Engineer: The target is a DUF1330 domain-containing protein from Alphaproteobacteria: MAAYLLVTIKAHDFTWLGDYSANVPAIIAKHGGSYLAVSETITRMEGDGPDLDSIVLLTFPSMTAIDACLADPAYAPYKAARLAATSGDMFAFTPRV

The starting design is an 82-residue minibinder: SNVGLMSLEEAKVEKAKAKAKMKRYAGIQDEIERQKAALDLGTPAGRAERARLDAKLMKYAWKYILAKHRYRQYKARIKELQ

Predicted structure:
């Protein structure tokens, strides 16, 4: 059983996505991560928050693996590009069971 | 081309092209998810194939997002010109 990383994305600039999507999956795989769910068609069930462009759910072997992935120097320029171009949230969690 | 310089007819053509790309890329992503669901993740070969399919999935997810953004731009241009 693993740790999870939930990412919600609203983009105001789309020029970063090509490089990000081409390079970041390998960095995630390096740390044992994989994409559990990816969607660009998102239905609001409740709430008044901003509409999102993407939701991504990843699974990793552990919380330590998530920390290592996010701190990897190879990820840093992609993190910077994402943060400059988007809003949204990133949550890490482990299931109770 | 520059959306701010598009004629009404150009914008209608480009909007239809963007919509067709969205449908095509969504279909490709759906097929990749079916391939992922069939993998045996208990084996090293299955895990390696999942990593490869994840990279391919993100390529087409990106293409979908960009096509959707362009679709919205062309739709807005059409509204401006009508």
């Amino acid at each position: 059983m693993a740790a999870y990383l939930l990412v919600t994305i609203k983009a105001h600039d789309f020029t970063w996505l090509g490089d990000y999507s081409a390079n970041v999956p390998a960095i995630i795989a390096k740390h044992g991560g994989s994409y559990l769910a990816v969607s660009e068609t998102i239905t609001r069930m409740e709430g008044d928050g901003p509409d999102l462009d993407s939701i991504v759910l990843l699974t990793f072997p552990s919380m330590t693996a998530i920390d290592a992935c996010l701190a990897d120097p190879a990820y840093a320029p992609y993190k910077a590009a994402r943060l400059a171009a988007t809003s949204g949230d990133m949550f890490a969690f482990t299931p109770r069971v | 081309s520059n959306v701010g310089l598009m004629s009404l007819e150009e914008a209608k053509v480009e909007k239809a092209k963007a919509k067709a790309k969205m449908k095509r890329y969504a279909g490709i992503q759906d097929e990749i998810e079916r391939q992922k669901a069939a993998l045996d993740l208990g084996t090293p070969a299955g895990r390696a194939e999942r990593a490869r399919l994840d990279a391919k999935l993100m390529k087409y997810a990106w293409k979908y997002i960009l096509a959707k953004h362009r679709y919205r731009q062309y739709k807005a241009r059409i509204k401006e010109l009508q």

How does it sit?

Analyst: Every structure and binding effect here is computed rather than measured, and may be mistaken. From the binder's first helix, Gln29 hydrogen-bonds to target Glu40, and Lys36 to the backbone of target Tyr35. The second helix supplies most contacts. Its Met58 rests against target Pro25, Tyr35 and Val38, Trp62 against target Leu17 and Ser21, and Ile65, Leu66 and His69 against target Phe14. Binder Arg72 forms a salt bridge with target Asp53.

Engineer: If we swap in K68N, does the binder hold on any differently?

Analyst: Not really; the predicted hold is about the same. Binder Lys68, on the second helix, hydrogen-bonds to the backbone of target Glu40, while the shorter asparagine finds no lasting partner. That bond seems dispensable here. The start remains the working design.

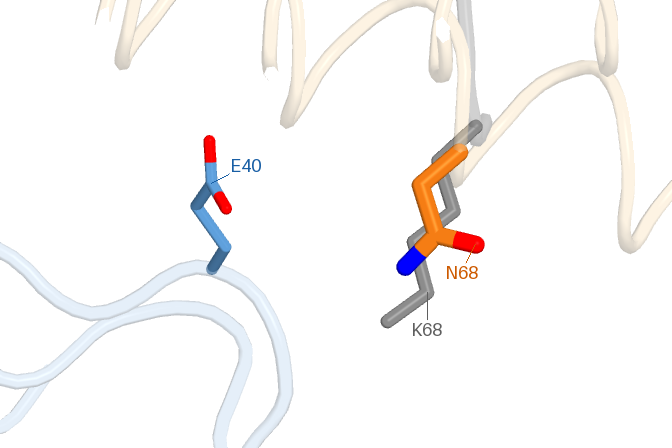
K68N beside target Glu40, with the old side chain gray, the new one orange and target residues blue. Throughout, dashed lines are the polar contacts of just the one model drawn; the discussion ignores those that don't recur across predictions.

Engineer: Is Q29H expected to raise or lower affinity?

Analyst: It is expected to raise it. Histidine keeps the hydrogen bond to target Glu40 and lays its ring against target Val38, while binder Ala61 also meets that glutamate. The added packing may explain the gain. This mutant becomes the working design.

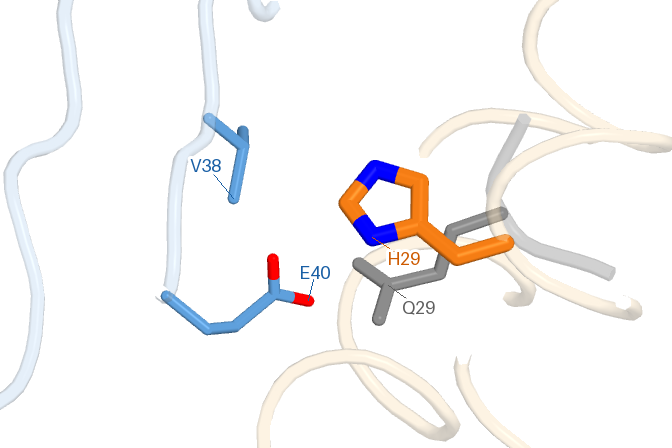
Q29H with target Val38 and Glu40.

Engineer: Does the M58Y mutant still hold on as well?

Analyst: No, it is predicted to hold far less well. Tyrosine keeps target Pro25 and Tyr35 and reaches Tyr20 and Ser21, but gives up Val38. Binder His29 and Leu57 lose that valine too, and His29 loses its hydrogen bond. A rigid ring probably shifts the binder where flexible methionine fits. Met58 stays.

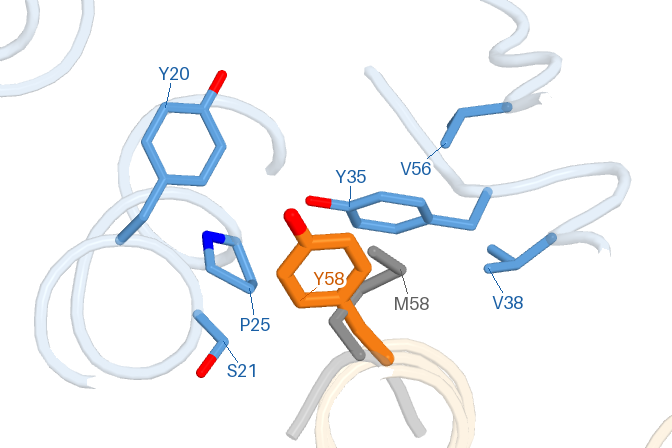
M58Y among target Tyr20, Ser21, Pro25, Tyr35 and Val38.

Engineer: Would A55L, M58I and L66I together hurt binding?

Analyst: Yes, they are predicted to hurt badly. Beforehand, binder Ala55 and Met58 share target Pro25, and binder Leu66 touches target Phe14. The mutant cannot be placed reliably on the target. Extra bulk or altered branching could spoil the fit, but no single edit can be blamed, and none is kept.

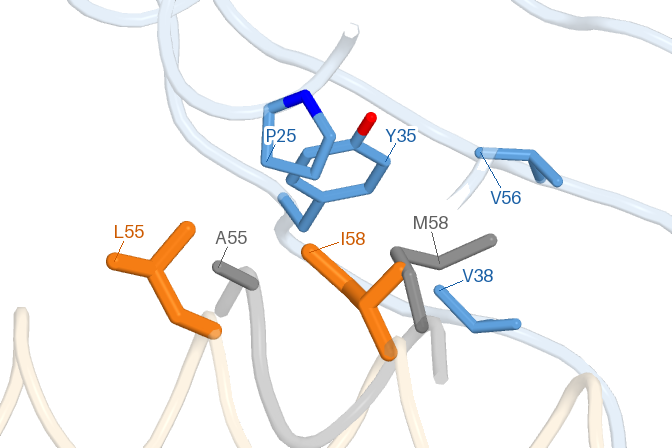
M58I and A55L near target Pro25, Tyr35 and Val38.

Engineer: Could H29R, K36Y and W62I give a tighter hold?

Analyst: No, the modelled hold is far looser. In the working design, His29 and Lys36 hydrogen-bond to target Glu40 and Tyr35, and binder Trp62 lies against target Ile9, Trp16 and Leu17. With all three changed, no dependable arrangement emerges, so the cause is unresolved. The edits are dropped.

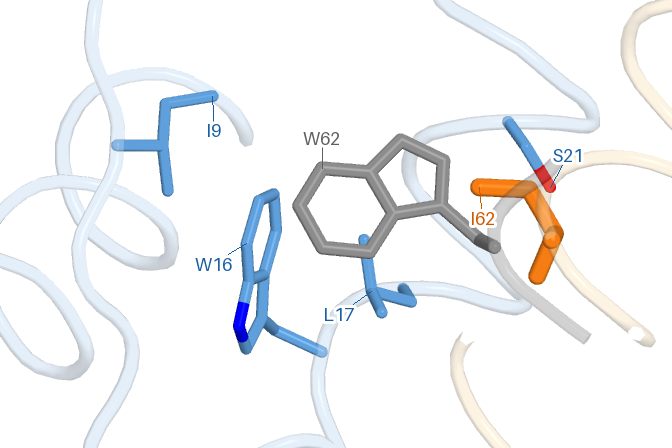
W62I with target Ile9, Trp16, Leu17 and Ser21.

Engineer: True or false: relative to the working design, A61R would favor binding.

Analyst: False; it is predicted to disfavor binding strongly. Binder Ala61, on the second helix, sits against target Glu40. Arginine might seem a natural partner for that acid, but the mutant's placement is uncertain. There may be no room for a long side chain. Ala61 stays.

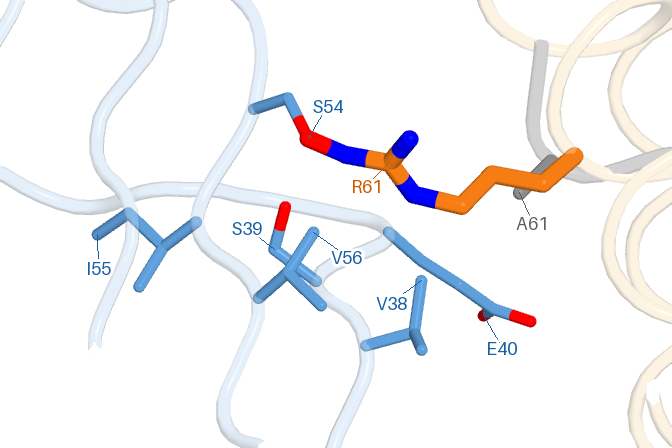
A61R near target Val38, Glu40, Ser54 and Val56.

Engineer: Does swapping in E33L change the hold?

Analyst: Not really, by the prediction. Binder Glu33, on the first helix, only grazes target Val38, and leucine makes no stable contact. Elsewhere, hydrogen bonds to target Ser34 appear while some packing on target Val38 and Glu40 goes, perhaps cancelling out. The working design is unchanged.

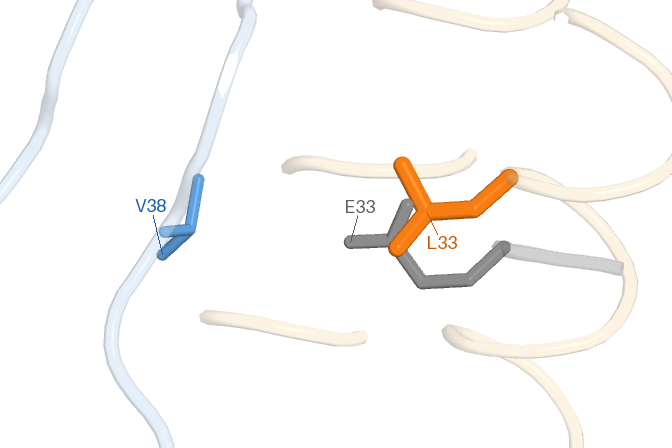
E33L beside target Val38.

Engineer: Should L66D enhance affinity or reduce it?

Analyst: It is expected to reduce it. Binder Leu66 leans on Phe14 in a target loop, and aspartate lets that contact go. A short, charged side chain is probably a poor cover for an aromatic ring. Leu66 stays.

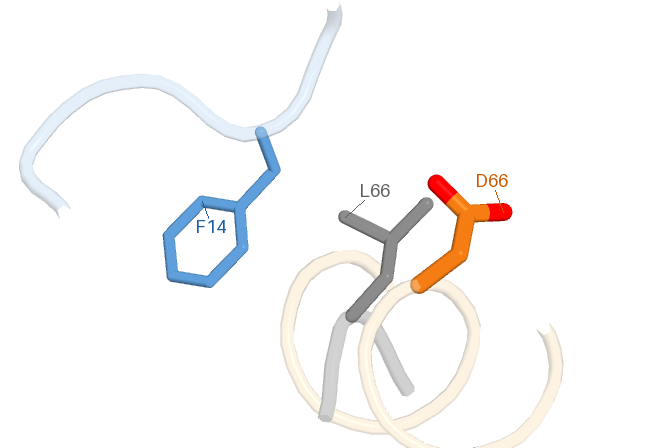
L66D beside target Phe14.

Engineer: Does the K68L mutant hold on as well as the working design?

Analyst: No, its computed hold is much weaker. Binder Lys68 only brushes target Glu40 and Thr41 here, and leucine settles on neither. Target Glu40 also loses its hydrogen bond from binder His29 and its packing with binder Ala61 and Ile65. Since asparagine is tolerated in the starting design, polarity may matter more than charge here. Lys68 stays.

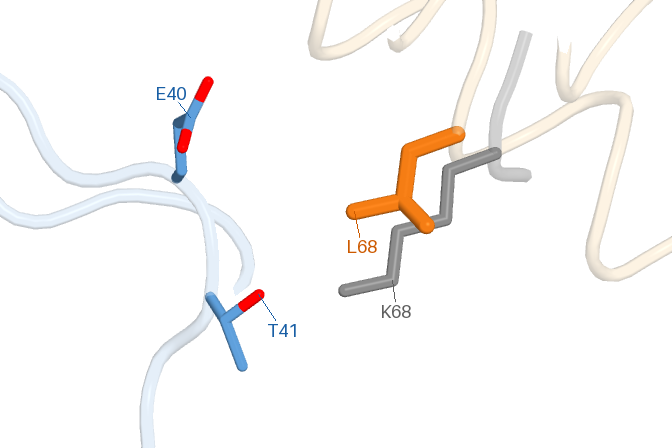
K68L with target Glu40 and Thr41.

Engineer: Would R50K, D54I and W62F hurt how the binder sticks?

Analyst: Yes, the predicted loss is large. Beforehand, binder Arg50 rests on target Ser34, Asp54 hydrogen-bonds to the backbone of target Tyr35, and Trp62 covers the patch around target Leu17. An isoleucine side chain cannot make that bond, but with three edits and no trustworthy structure, that is only one possible cause. None is carried forward.

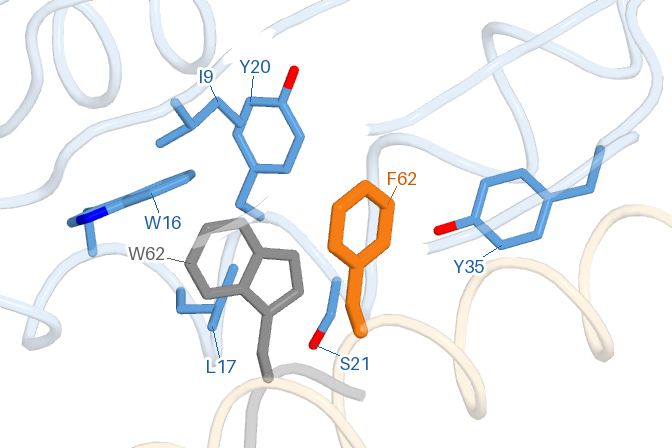
W62F among target Ile9, Trp16, Leu17, Tyr20, Ser21 and Tyr35.

Engineer: Could W62A tighten the hold?

Analyst: Yes, the predicted hold is far tighter. Tryptophan touches target Ile9, Trp16 and Leu17, whereas alanine touches only Leu17. Binder Lys68 regains its bond to the backbone of target Glu40, while binder His29 and Ala61 lose their contacts with that residue. The contacts alone don't explain the gain; perhaps the bulky ring keeps the helix from seating comfortably. This becomes the working design.

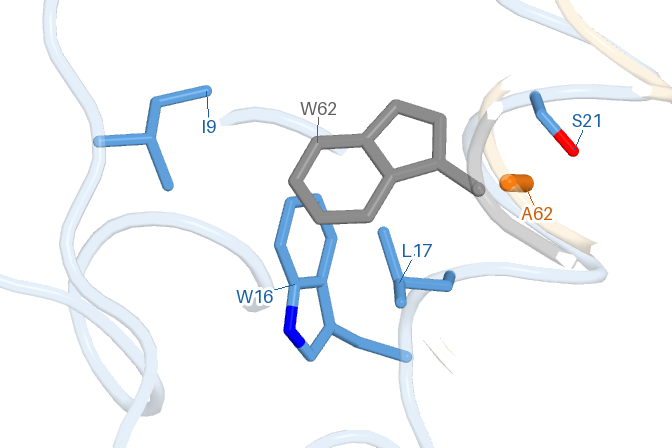
W62A with target Ile9, Trp16, Leu17 and Ser21.

Engineer: True or false: L57F would favor binding over that design.

Analyst: False; it is predicted to disfavor it. Either side chain at this second-helix position meets target Val38, but with phenylalanine, binder His29 loses that valine. Binder Arg50 also leaves target Ser34 and replaces binder Lys36 in bonding to the backbone of target Tyr35. The larger ring seems to disturb its neighbors. Leu57 stays.

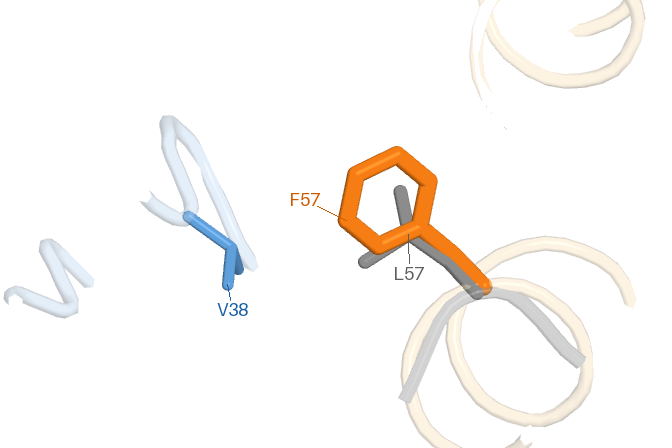
L57F beside target Val38.

Engineer: If we swap in H29Q, R50N and I65L, is the hold any different?

Analyst: Yes, it is predicted to be better. Binder Gln29 trades histidine's packing on target Val38 for a hydrogen bond to Glu40. Binder Asn50 hydrogen-bonds to target Ser34, where arginine only rested, and binder Asp54 joins it. Binder Leu65 keeps target Leu17 and Glu40 but exchanges Phe14 for Asp53. The new bonds may help, though the credit can't be divided. All three edits enter the working design.

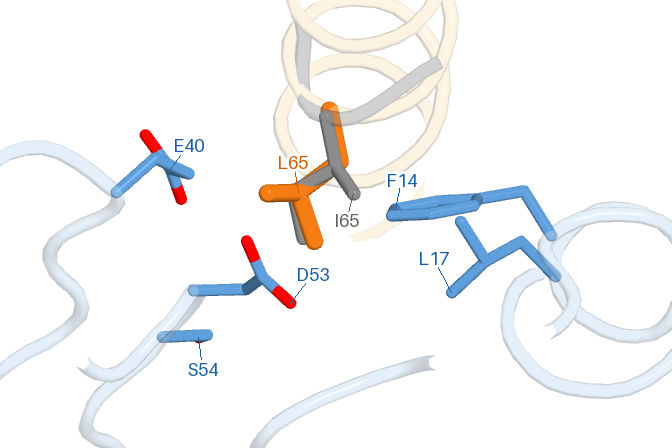
I65L among target Phe14, Leu17, Glu40, Asp53 and Ser54.

Engineer: Is L65R expected to strengthen or weaken binding?

Analyst: It is expected to weaken it. Arginine still touches target Leu17 and Glu40 and moves from Asp53 to Ser54, forming no salt bridge with either acid. Binder Gln29 loses its hydrogen bond, and binder Arg72 comes near the like charge of target Lys10. A nonpolar side chain seems to suit this spot better, and Leu65 stays.

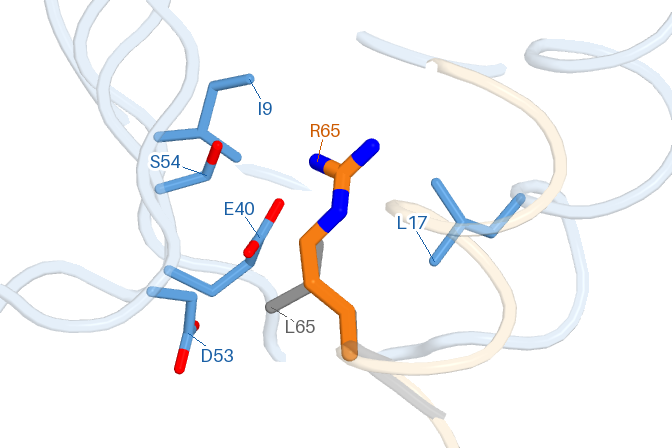
L65R among target Ile9, Leu17, Glu40, Asp53 and Ser54.

Engineer: Does the Q29R mutant still hold on as well?

Analyst: Yes, about as well in the prediction. Arginine replaces glutamine's hydrogen bond to target Glu40 with a salt bridge and bonds to the backbone of target Val38. Binder Leu65 gains target Phe14, but binder Asp54 loses its bond to target Ser34. That loss, or the cost of immobilizing arginine, may offset the gains. Gln29 stays.

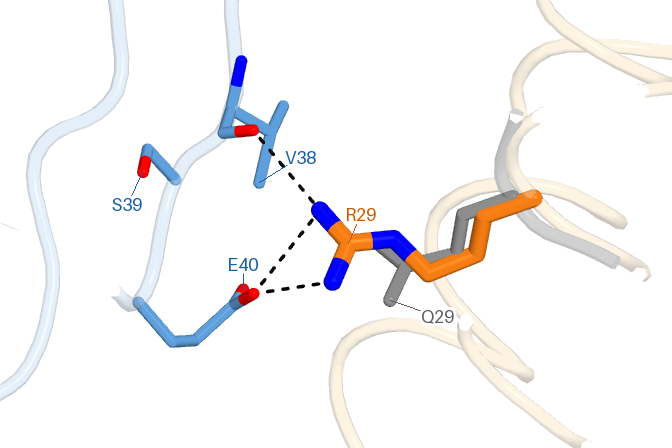
Q29R with target Val38, Ser39 and Glu40.

Engineer: Would D54K, L57E and A61K hurt binding?

Analyst: Yes, severely, as modelled. Binder Asp54 bonds to target Ser34 and Tyr35, while binder Leu57 and Ala61 lightly contact target Val38. The edits reverse one charge and add two along this strand, any of which could be disruptive, but there is no credible bound structure to tell which. They are not kept.

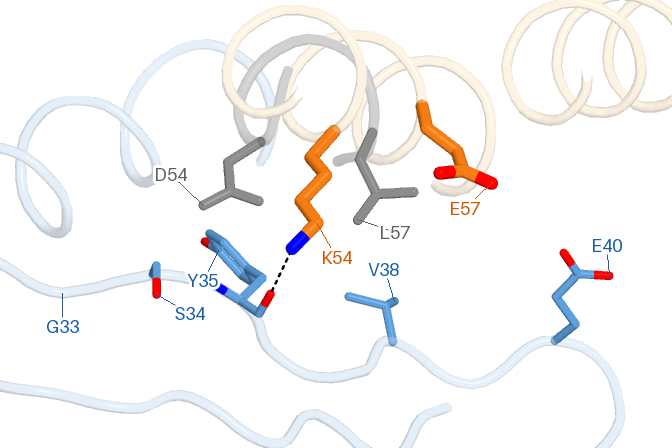
D54K and L57E near target Ser34, Tyr35, Val38 and Glu40.

Engineer: Which design is best overall?

Analyst: The one carrying R50N, W62A and I65L, with position 29 back at glutamine. It is predicted to bind far better than the start, with a confidently modelled interface: SNVGLMSLEEAKVEKAKAKAKMKRYAGIQDEIERQKAALDLGTPAGRAENARLDAKLMKYAAKYLLAKHRYRQYKARIKELQ

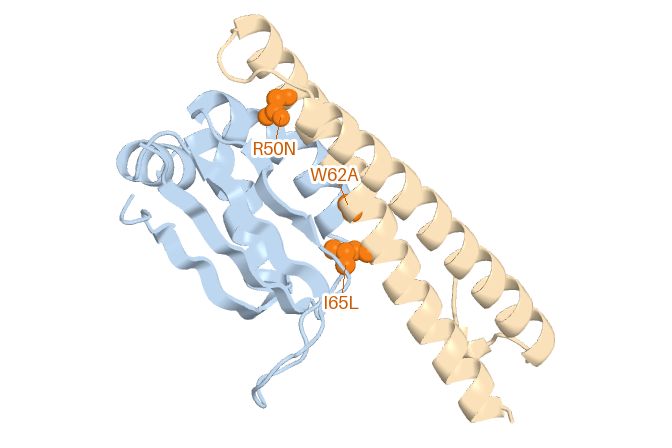
The final complex, with the target pale blue, the binder pale orange and side chains that differ from the start as orange spheres.

Engineer: What does this target want from a binder?

Analyst: The predictions favor a nonpolar center of modest bulk: flexible Met58 against target Pro25, Tyr35 and Val38, small Ala62 and aliphatic Leu65 against target Leu17, alanine at binder position 61, and leucines at 57 and 66.

Around it they favor polar partners. Binder Lys36, Asn50 and Asp54 serve target Ser34 and Tyr35, although none is varied alone. Binder positions 29 and 68 serve target Glu40, with glutamine, histidine or arginine workable at 29. The best design also keeps His69 on target Phe14 and Arg72 paired with target Asp53, both untested.

They disfavor aromatic rings at binder positions 57 and 58, tryptophan at 62, arginine at 61 or 65, aspartate at 66 and leucine at 68. A side chain that touches more of this target does not necessarily improve predicted binding.